The target was a helix-turn-helix domain-containing protein from the Terrabacteria group, possibly just one domain of it, and the binder was a nanobody.

Target: MSTTMNPEKRRAELAHFLRNRRSRLAPTQVGLPEAGRRRTPGLRREEVATLANVSVTWYTWLEQGRDIKVSVPVLEGIGRCIIVP

Starting nanobody: QVQLVESGGGLVQAGDSLRVSCAGSGFTIAYYNLGWFRQAPGKEREFVASIDVTGSTDYADSVRGRFTISRDNAESMMYLQMNSLKPEDTAVYYCAAASFLNLDLDNEKNYKYWGQGTQVTVSS

Backbone model:
């Protein structure tokens, strides 16, 4: 019998997962030119949103752990940016 | 059309090994967390094993140490290697997929796509 996770905790764990994966990516791994020094490590939310063809507002809501539905094309767009072998 | 198709089930003796496979089509398997569930006659379907998009695995206590889940994203396949099989492992085994946004992988309600199952029968 599985233990039911608190929905709020599950969404927080997802938000952490997404932010952690985004912060580990170099621009060149996702097809962006290497910029010299960057002020923050990894990709910005705007960069992920652009690559996944979604609005920055929508992607920010996903990272904040909001309960939103994700279509297959959007899932795969985010996947190309976030899931790196 | 998203499809998952299990194969490799059969009749084996207690103590034997068996590998069941799950072929995915109609989607990019790499962006999905994957799981195996099983249902014995007269019982509720139960979690067996999961593997997420990073390759991290989890197992039900009843199979830990005996079963190994793996994935091959290039071939769109998932596997369950079952060693030291027991009669209580007799069940229909189902593969399932959930988007990588679902992290609670032992809960069957989080899986969107399901195969039709493959029968594994372990005789004493």
């Amino acid at each position: 019998m599985s233990t039911t996770m608190n929905p709020e905790k599950r969404r927080a764990e997802l938000a952490h997962f997404l932010r952690n994966r985004r912060s580990r990516l170099a621009p060149t791994q996702v097809g962006l030119p290497e910029a010299g020094r960057r002020r923050t490590p990894g990709l910005r939310r705007e960069e992920v949103a652009t690559l996944a063809n979604v609005s920055v507002t929508w992607y920010t809501w996903l990272e904040q752990g909001r309960d939103i539905k994700v279509s297959v094309p959007v899932l795969e767009g985010i996947g190309r940016c976030i899931i790196v072998p | 059309q998203v499809q998952l198709v299990e194969s490799g089930g059969g009749l084996v003796q207690a103590g034997d090994s068996l590998r069941v496979s799950c072929a995915g089509s109609g989607f990019t398997i790499a962006y999905y967390n994957l799981g195996w569930f099983r249902q014995a006659p007269g019982k509720e379907r139960e979690f067996v094993a999961s593997i997420d998009v990073t390759g991290s695995t989890d197992y039900a206590d009843s199979v830990r140490g005996r079963f190994t889940i793996s994935r091959d994203n290039a071939e769109s396949m998932m596997y369950l290697q079952m060693n030291s099989l027991k009669p209580e492992d007799t069940a229909v085994y189902y593969c399932a997929a959930a988007s990588f946004l679902n992290l609670d992988l032992d809960n069957e309600k989080n899986y969107k796509y399901w195969g039709q199952g493959t029968q594994v029968t372990v005789s004493s």

The site was a hydrophobic helical surface, including target L14, F17, L75 and I83, bordered by charged residues such as E13, E76 and R80. Numbering is sequential along each chain, without an antibody scheme. All structures and binding effects were predicted from modelled interfaces, not measured.

## Step 1: positions 100 and 103

CDR3 took F to I at position 100 and L to Y at 103. F100 had rested against target F17, L75, I78, G79 and I83, and L103 against E13 and L14. Applied to the starting design, the pair disfavored predicted binding. No reliable pose emerged; isoleucine may have underfilled the hydrophobic patch, but either edit could have been responsible.

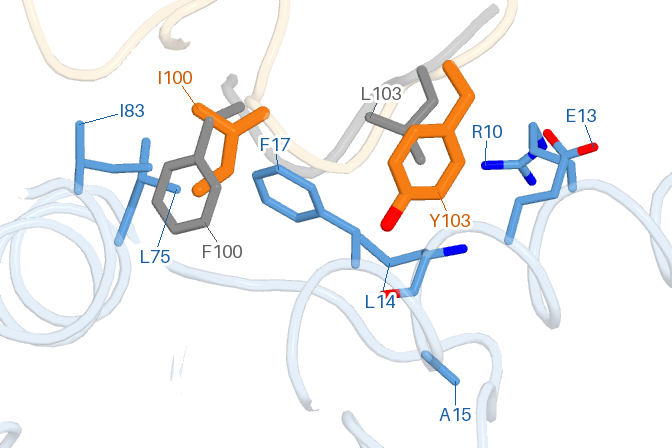
F to I at 100 and L to Y at 103, overlaid on the earlier pose near target L14, F17 and L75, with old side chains gray, new ones orange and target residues blue. Each close-up shows one of several predicted models, with close polar atoms joined by dashes; only those that persist from model to model count as bonds in the text.

## Step 2: positions 30, 53, 100 and 102

The edits were A to L at position 30, V to R at 53, F to R at 100 and N to Y at 102. A30 had grazed target I83, V53 and F100 had packed against it, and N102 had no regular partner. Predicted binding went sharply downward. The complex could not be placed confidently, plausibly because arginines suited this greasy surface poorly.

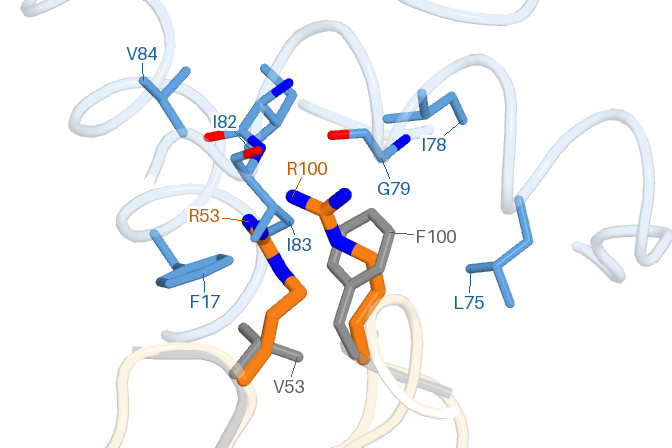
V to R at 53 and F to R at 100, overlaid on the earlier pose near target F17, L75 and I83.

## Step 3: positions 31, 32, 99 and 100

This step combined Y to A at position 31, Y to W at 32, S to V at 99 and F to G at 100. Y31 had covered target E76, G79, R80 and I83, while the other three touched L75. Predicted affinity declined steeply from the running best. The pose was uncertain, and stripping away two aromatic rings probably removed much of the packing.

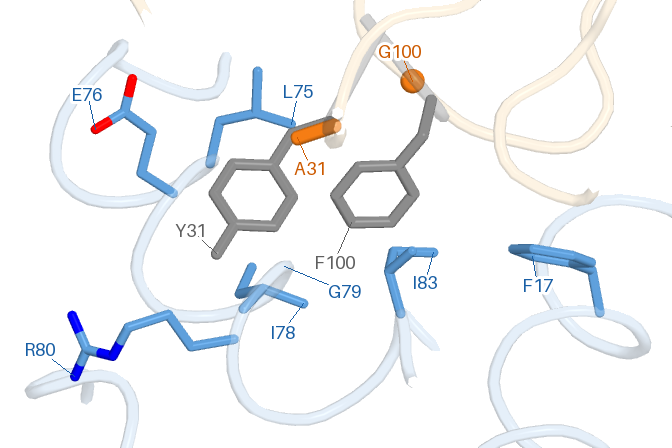
Y to A at 31 and F to G at 100, overlaid on the earlier pose near target L75, G79 and I83.

## Step 4: position 31

The only edit was Y to G at position 31, where the CDR1 ring had lain over target G79 and its neighbors. Once it was made, the modelled interaction was undermined. No dependable pose remained; glycine probably left that surface uncovered and loosened the loop.

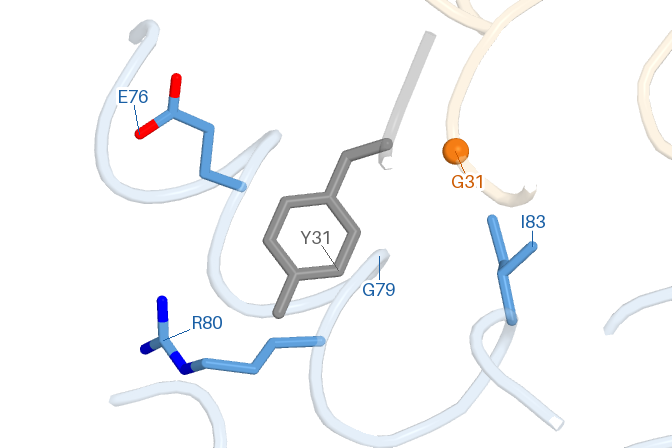
Y to G at 31 beside target E76, G79, R80 and I83.

## Step 5: positions 28, 53, 56 and 99

The edits were T to P at position 28, V to I at 53, S to M at 56 and S to T at 99. T28 had made a backbone hydrogen bond to target E76, V53 had touched I83, S99 had touched L75, and S56 had no steady partner. Together they favored predicted binding and became the running best.

P28 now met target V84, I53 reached L14 and F17, M56 lay against E13, and T99 kept L75. Added nonpolar packing probably helped, though no edit could be credited individually.

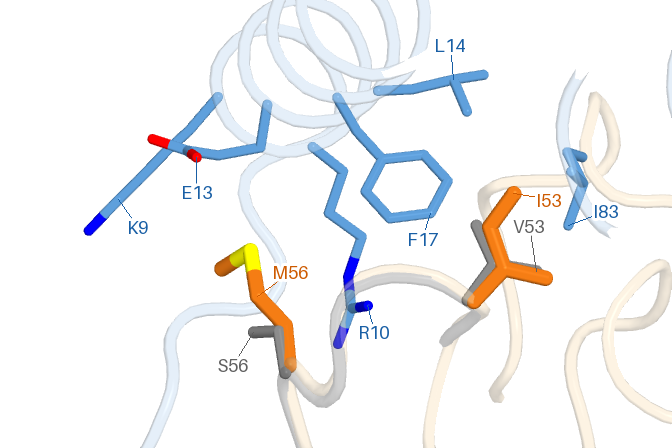
V to I at 53 and S to M at 56 near target E13, L14 and F17, with the old binder overlaid on the new pose.

## Step 6: positions 52 and 100

Next came D to Y at position 52 in CDR2 and F to L at 100. D52 had formed a salt bridge with target R10, and F100 had contacted L14, L75, I78 and I83. The predicted direction for binding was downward. Y52 touched and hydrogen-bonded to R10 but lacked the charge, while L100 kept only L14 and L75. Either loss could explain it.

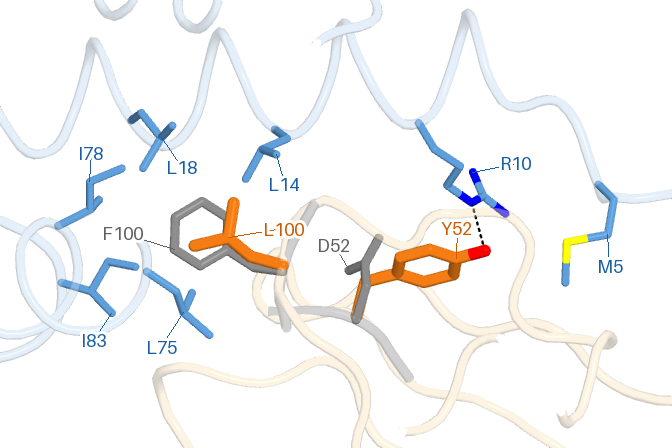
D to Y at 52 and F to L at 100 near target R10, L14, L75 and I83.

## Step 7: positions 104 and 112

CDR3 took D to E at position 104, which had no consistent contact, and K to R at 112, which had leaned on target V72. Predicted affinity improved over the running best, and both were kept. E104 just brushed target P7 and R112 stayed on V72, so the contacts did not really explain the gain.

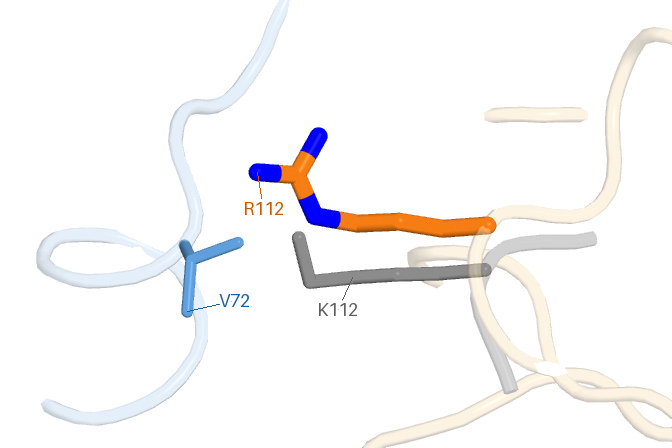
K to R at 112 beside target V72.

## Step 8: position 101

The edit was L to W at position 101, where leucine had sat against target L62 and V70. With it made, the modelled interaction stayed about the same, and leucine was retained. W101 added packing with target R11, L14, I68 and L75, plus backbone-mediated hydrogen bonds to R11 and I68, and binder F100 gained L18. The cost of fitting the larger ring may have offset these contacts.

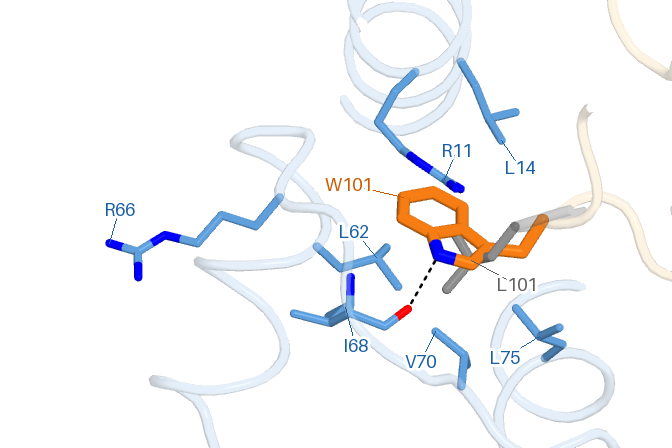
L to W at 101 among target R11, L14, L62, I68, V70 and L75.

## Step 9: positions 53 and 58

CDR2 took I to W at position 53 and D to F at 58. I53 had packed against target L14 and F17, while D58 had touched T4 and formed a salt bridge with R10. The pair strongly disfavored predicted binding. No trustworthy pose was found; crowding at 53, lost charge at 58, or both may have contributed.

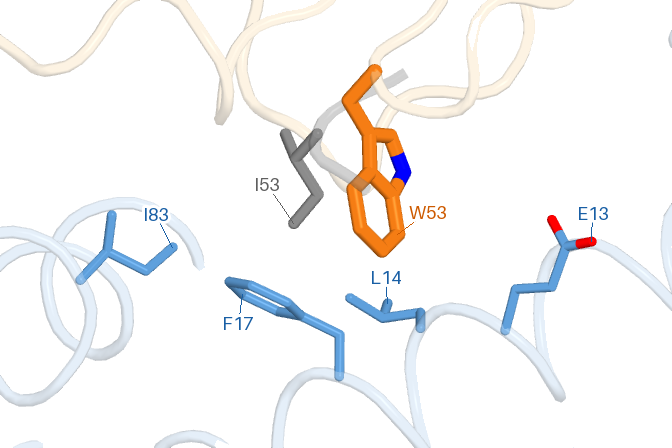
I to W at 53 beside target E13, L14, F17 and I83.

## Step 10: position 58

D to N at position 58 swapped the aspartate contacting target T4 and R10 for a neutral side chain of similar shape. Predicted binding moved downward. N58 only skimmed target S2 and T3, suggesting that the charge pairing with R10 mattered.

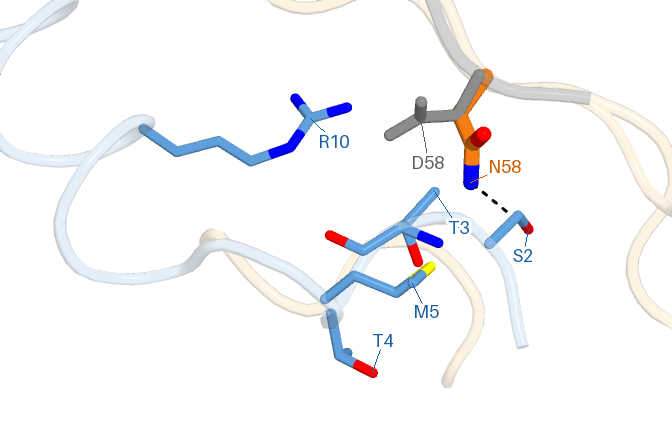
D to N at 58 near target S2, T3, T4 and R10.

## Step 11: position 58

D to L at position 58 put a hydrophobic residue in place of the same partner of target R10. Predicted affinity fell below the running best. L58 packed against target T3, and binder M56 lost E13. That nonpolar contact apparently could not replace the salt bridge.

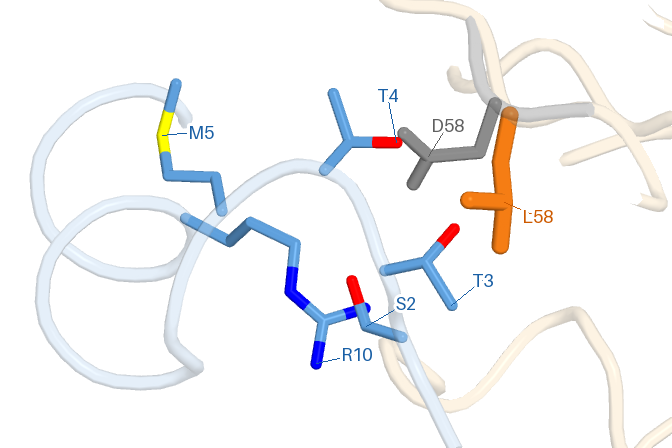
D to L at 58 near target T3, T4 and R10.

## Step 12: positions 58 and 59

D to N at position 58 was paired with Y to A at 59. D58 had engaged target T4 and R10, and Y59 had lightly touched S2 and T3. Once both were made, the modelled interaction weakened. N58 hydrogen-bonded to T4, A59 had no stable contact, and binder M56 lost target E13. The missing charge was again a likely cause.

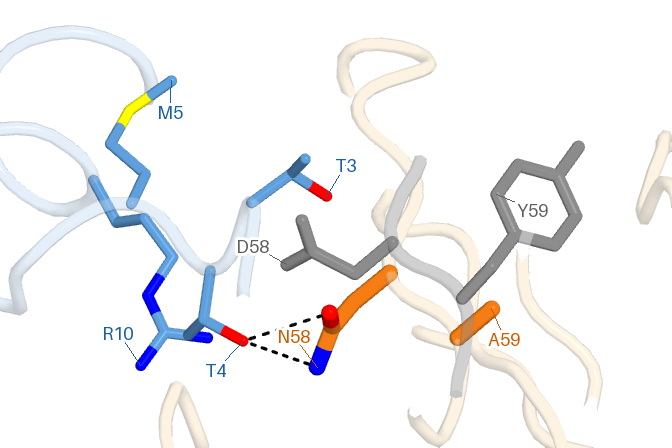
D to N at 58 and Y to A at 59 near target T3, T4 and R10.

## Step 13: position 106

The edit was D to A at position 106, a CDR3 residue that had grazed target S2 and T4. It was roughly binding-neutral in the prediction and was not kept. A106 and binder F47 packed against T4, binder D58 hydrogen-bonded to the backbone of target M5, and binder L105 met R10. This peripheral aspartate seemed dispensable.

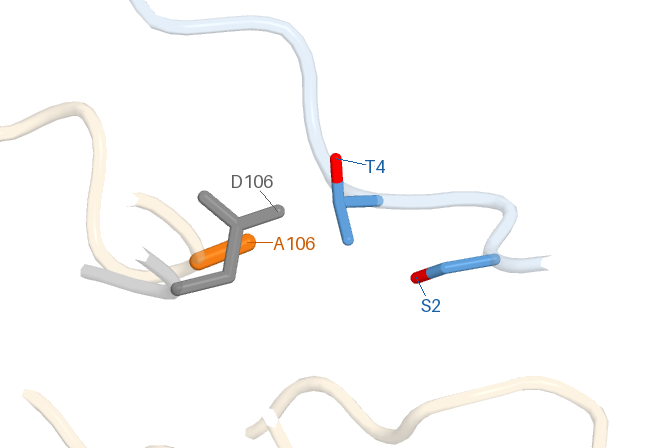
D to A at 106 beside target S2 and T4.

## Step 14: position 31

Y to I at position 31 replaced the ring touching target E76, G79, R80, I83 and V84. Predicted binding went upward, making this the running best. I31 kept E76, G79 and I83, binder F27 gained E76 and R80, and binder Y113 hydrogen-bonded to E76. Unlike glycine, isoleucine probably preserved the packing while letting neighbors approach. The gain came despite the loss of the salt bridge from binder D58 to target R10.

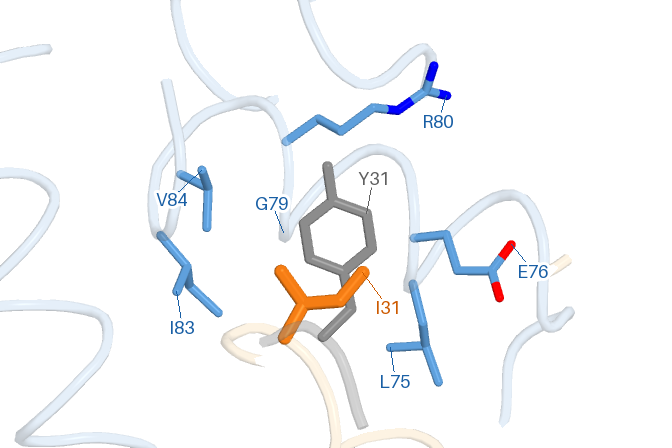
Y to I at 31 beside target E76, G79, R80 and I83.

## Step 15: position 57

The edit was T to I at position 57 in CDR2, where threonine had made only glancing contact with target R10. Predicted affinity rose above the running best, and the edit was carried forward. I57 had no steady target contact, but binder D58 regained its salt bridge, and binder L103 gained packing with P7 and a backbone hydrogen bond to R10. The effect was probably indirect, through loop positioning.

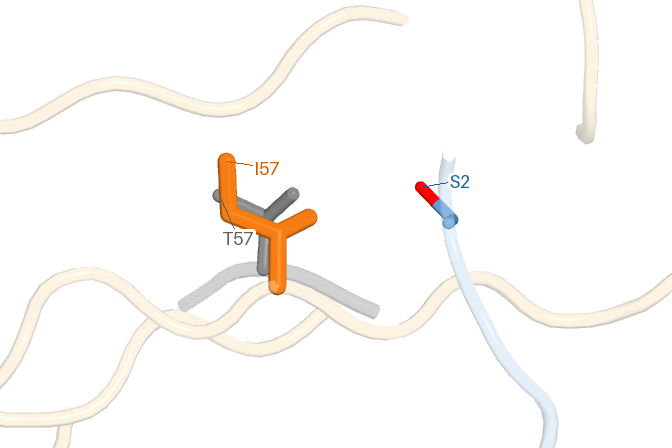
T to I at 57, with target S2.

## Step 16: position 57

I to S at position 57 replaced a side chain with no regular target partner. With that edit, the modelled interaction was undermined. S57 brushed target M5, binder M56 traded K9 and R10 for M5, and binder L103 lost P7. Serine, like threonine, may have supported the loop less well than isoleucine.

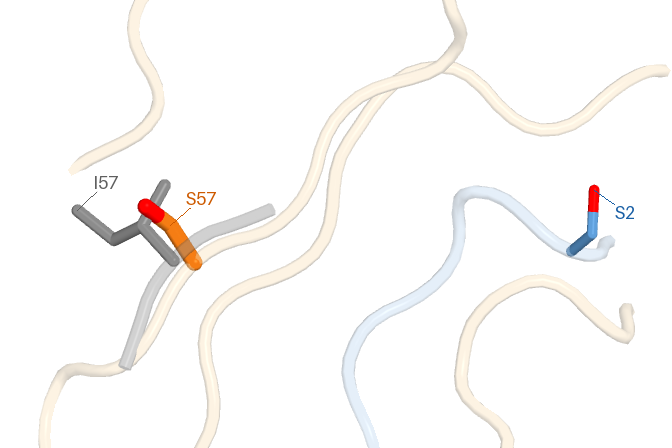
I to S at 57, with target S2.

## Step 17: position 32

The edit was Y to N at position 32, where the CDR1 tyrosine had packed against and hydrogen-bonded to target E76. Applied to the running best, it disfavored predicted binding. N32 made no lasting contact, probably being too short to reach, and binder L105 lost target M5.

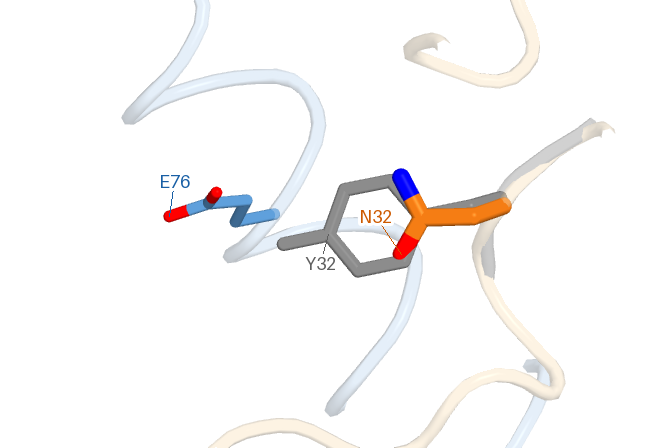
Y to N at 32 beside target E76.

## What this target wants

The best design came from step 15, carrying the edits of steps 5, 7, 14 and 15. It had a confidently modelled interface and was predicted to bind far better than the start.

Final nanobody: QVQLVESGGGLVQAGDSLRVSCAGSGFPIAIYNLGWFRQAPGKEREFVASIDITGMIDYADSVRGRFTISRDNAESMMYLQMNSLKPEDTAVYYCAAATFLNLELDNEKNYRYWGQGTQVTVSS

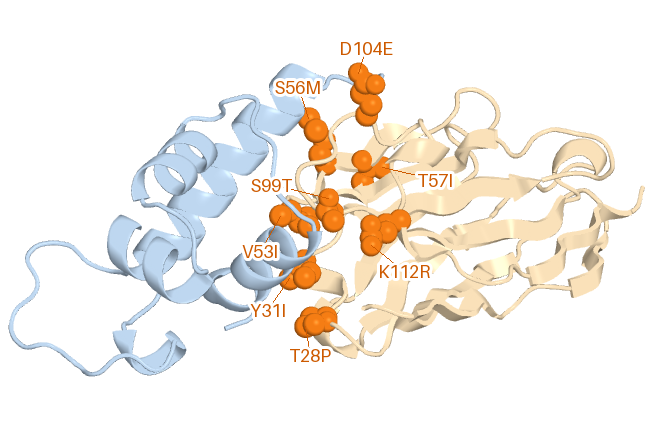
The final complex, with the target pale blue, the binder pale orange and side chains differing from the start as orange spheres.

The predictions favored hydrophobic binder residues in the center: F100 against target L14, L75, I78 and I83, I53 against L14 and F17, L101 against L62 and L75, and I31 over G79 and I83. Every variant replacing F100 fared worse, though always with other edits present.

At the edges, they favored acidic binder residues at 52 and 58 facing target R10, with the clearer evidence at 58, and tyrosine at 32 reaching target E76, which binder Y113 also hydrogen-bonded. Isoleucine was preferred at 57, apparently as loop support.

They argued against glycine at 31, asparagine at 32, serine at 57 and neutral residues at 58 and, less certainly, against arginines in the hydrophobic center or tryptophan at 53. Extra contacts alone, as with tryptophan at 101, brought no predicted gain.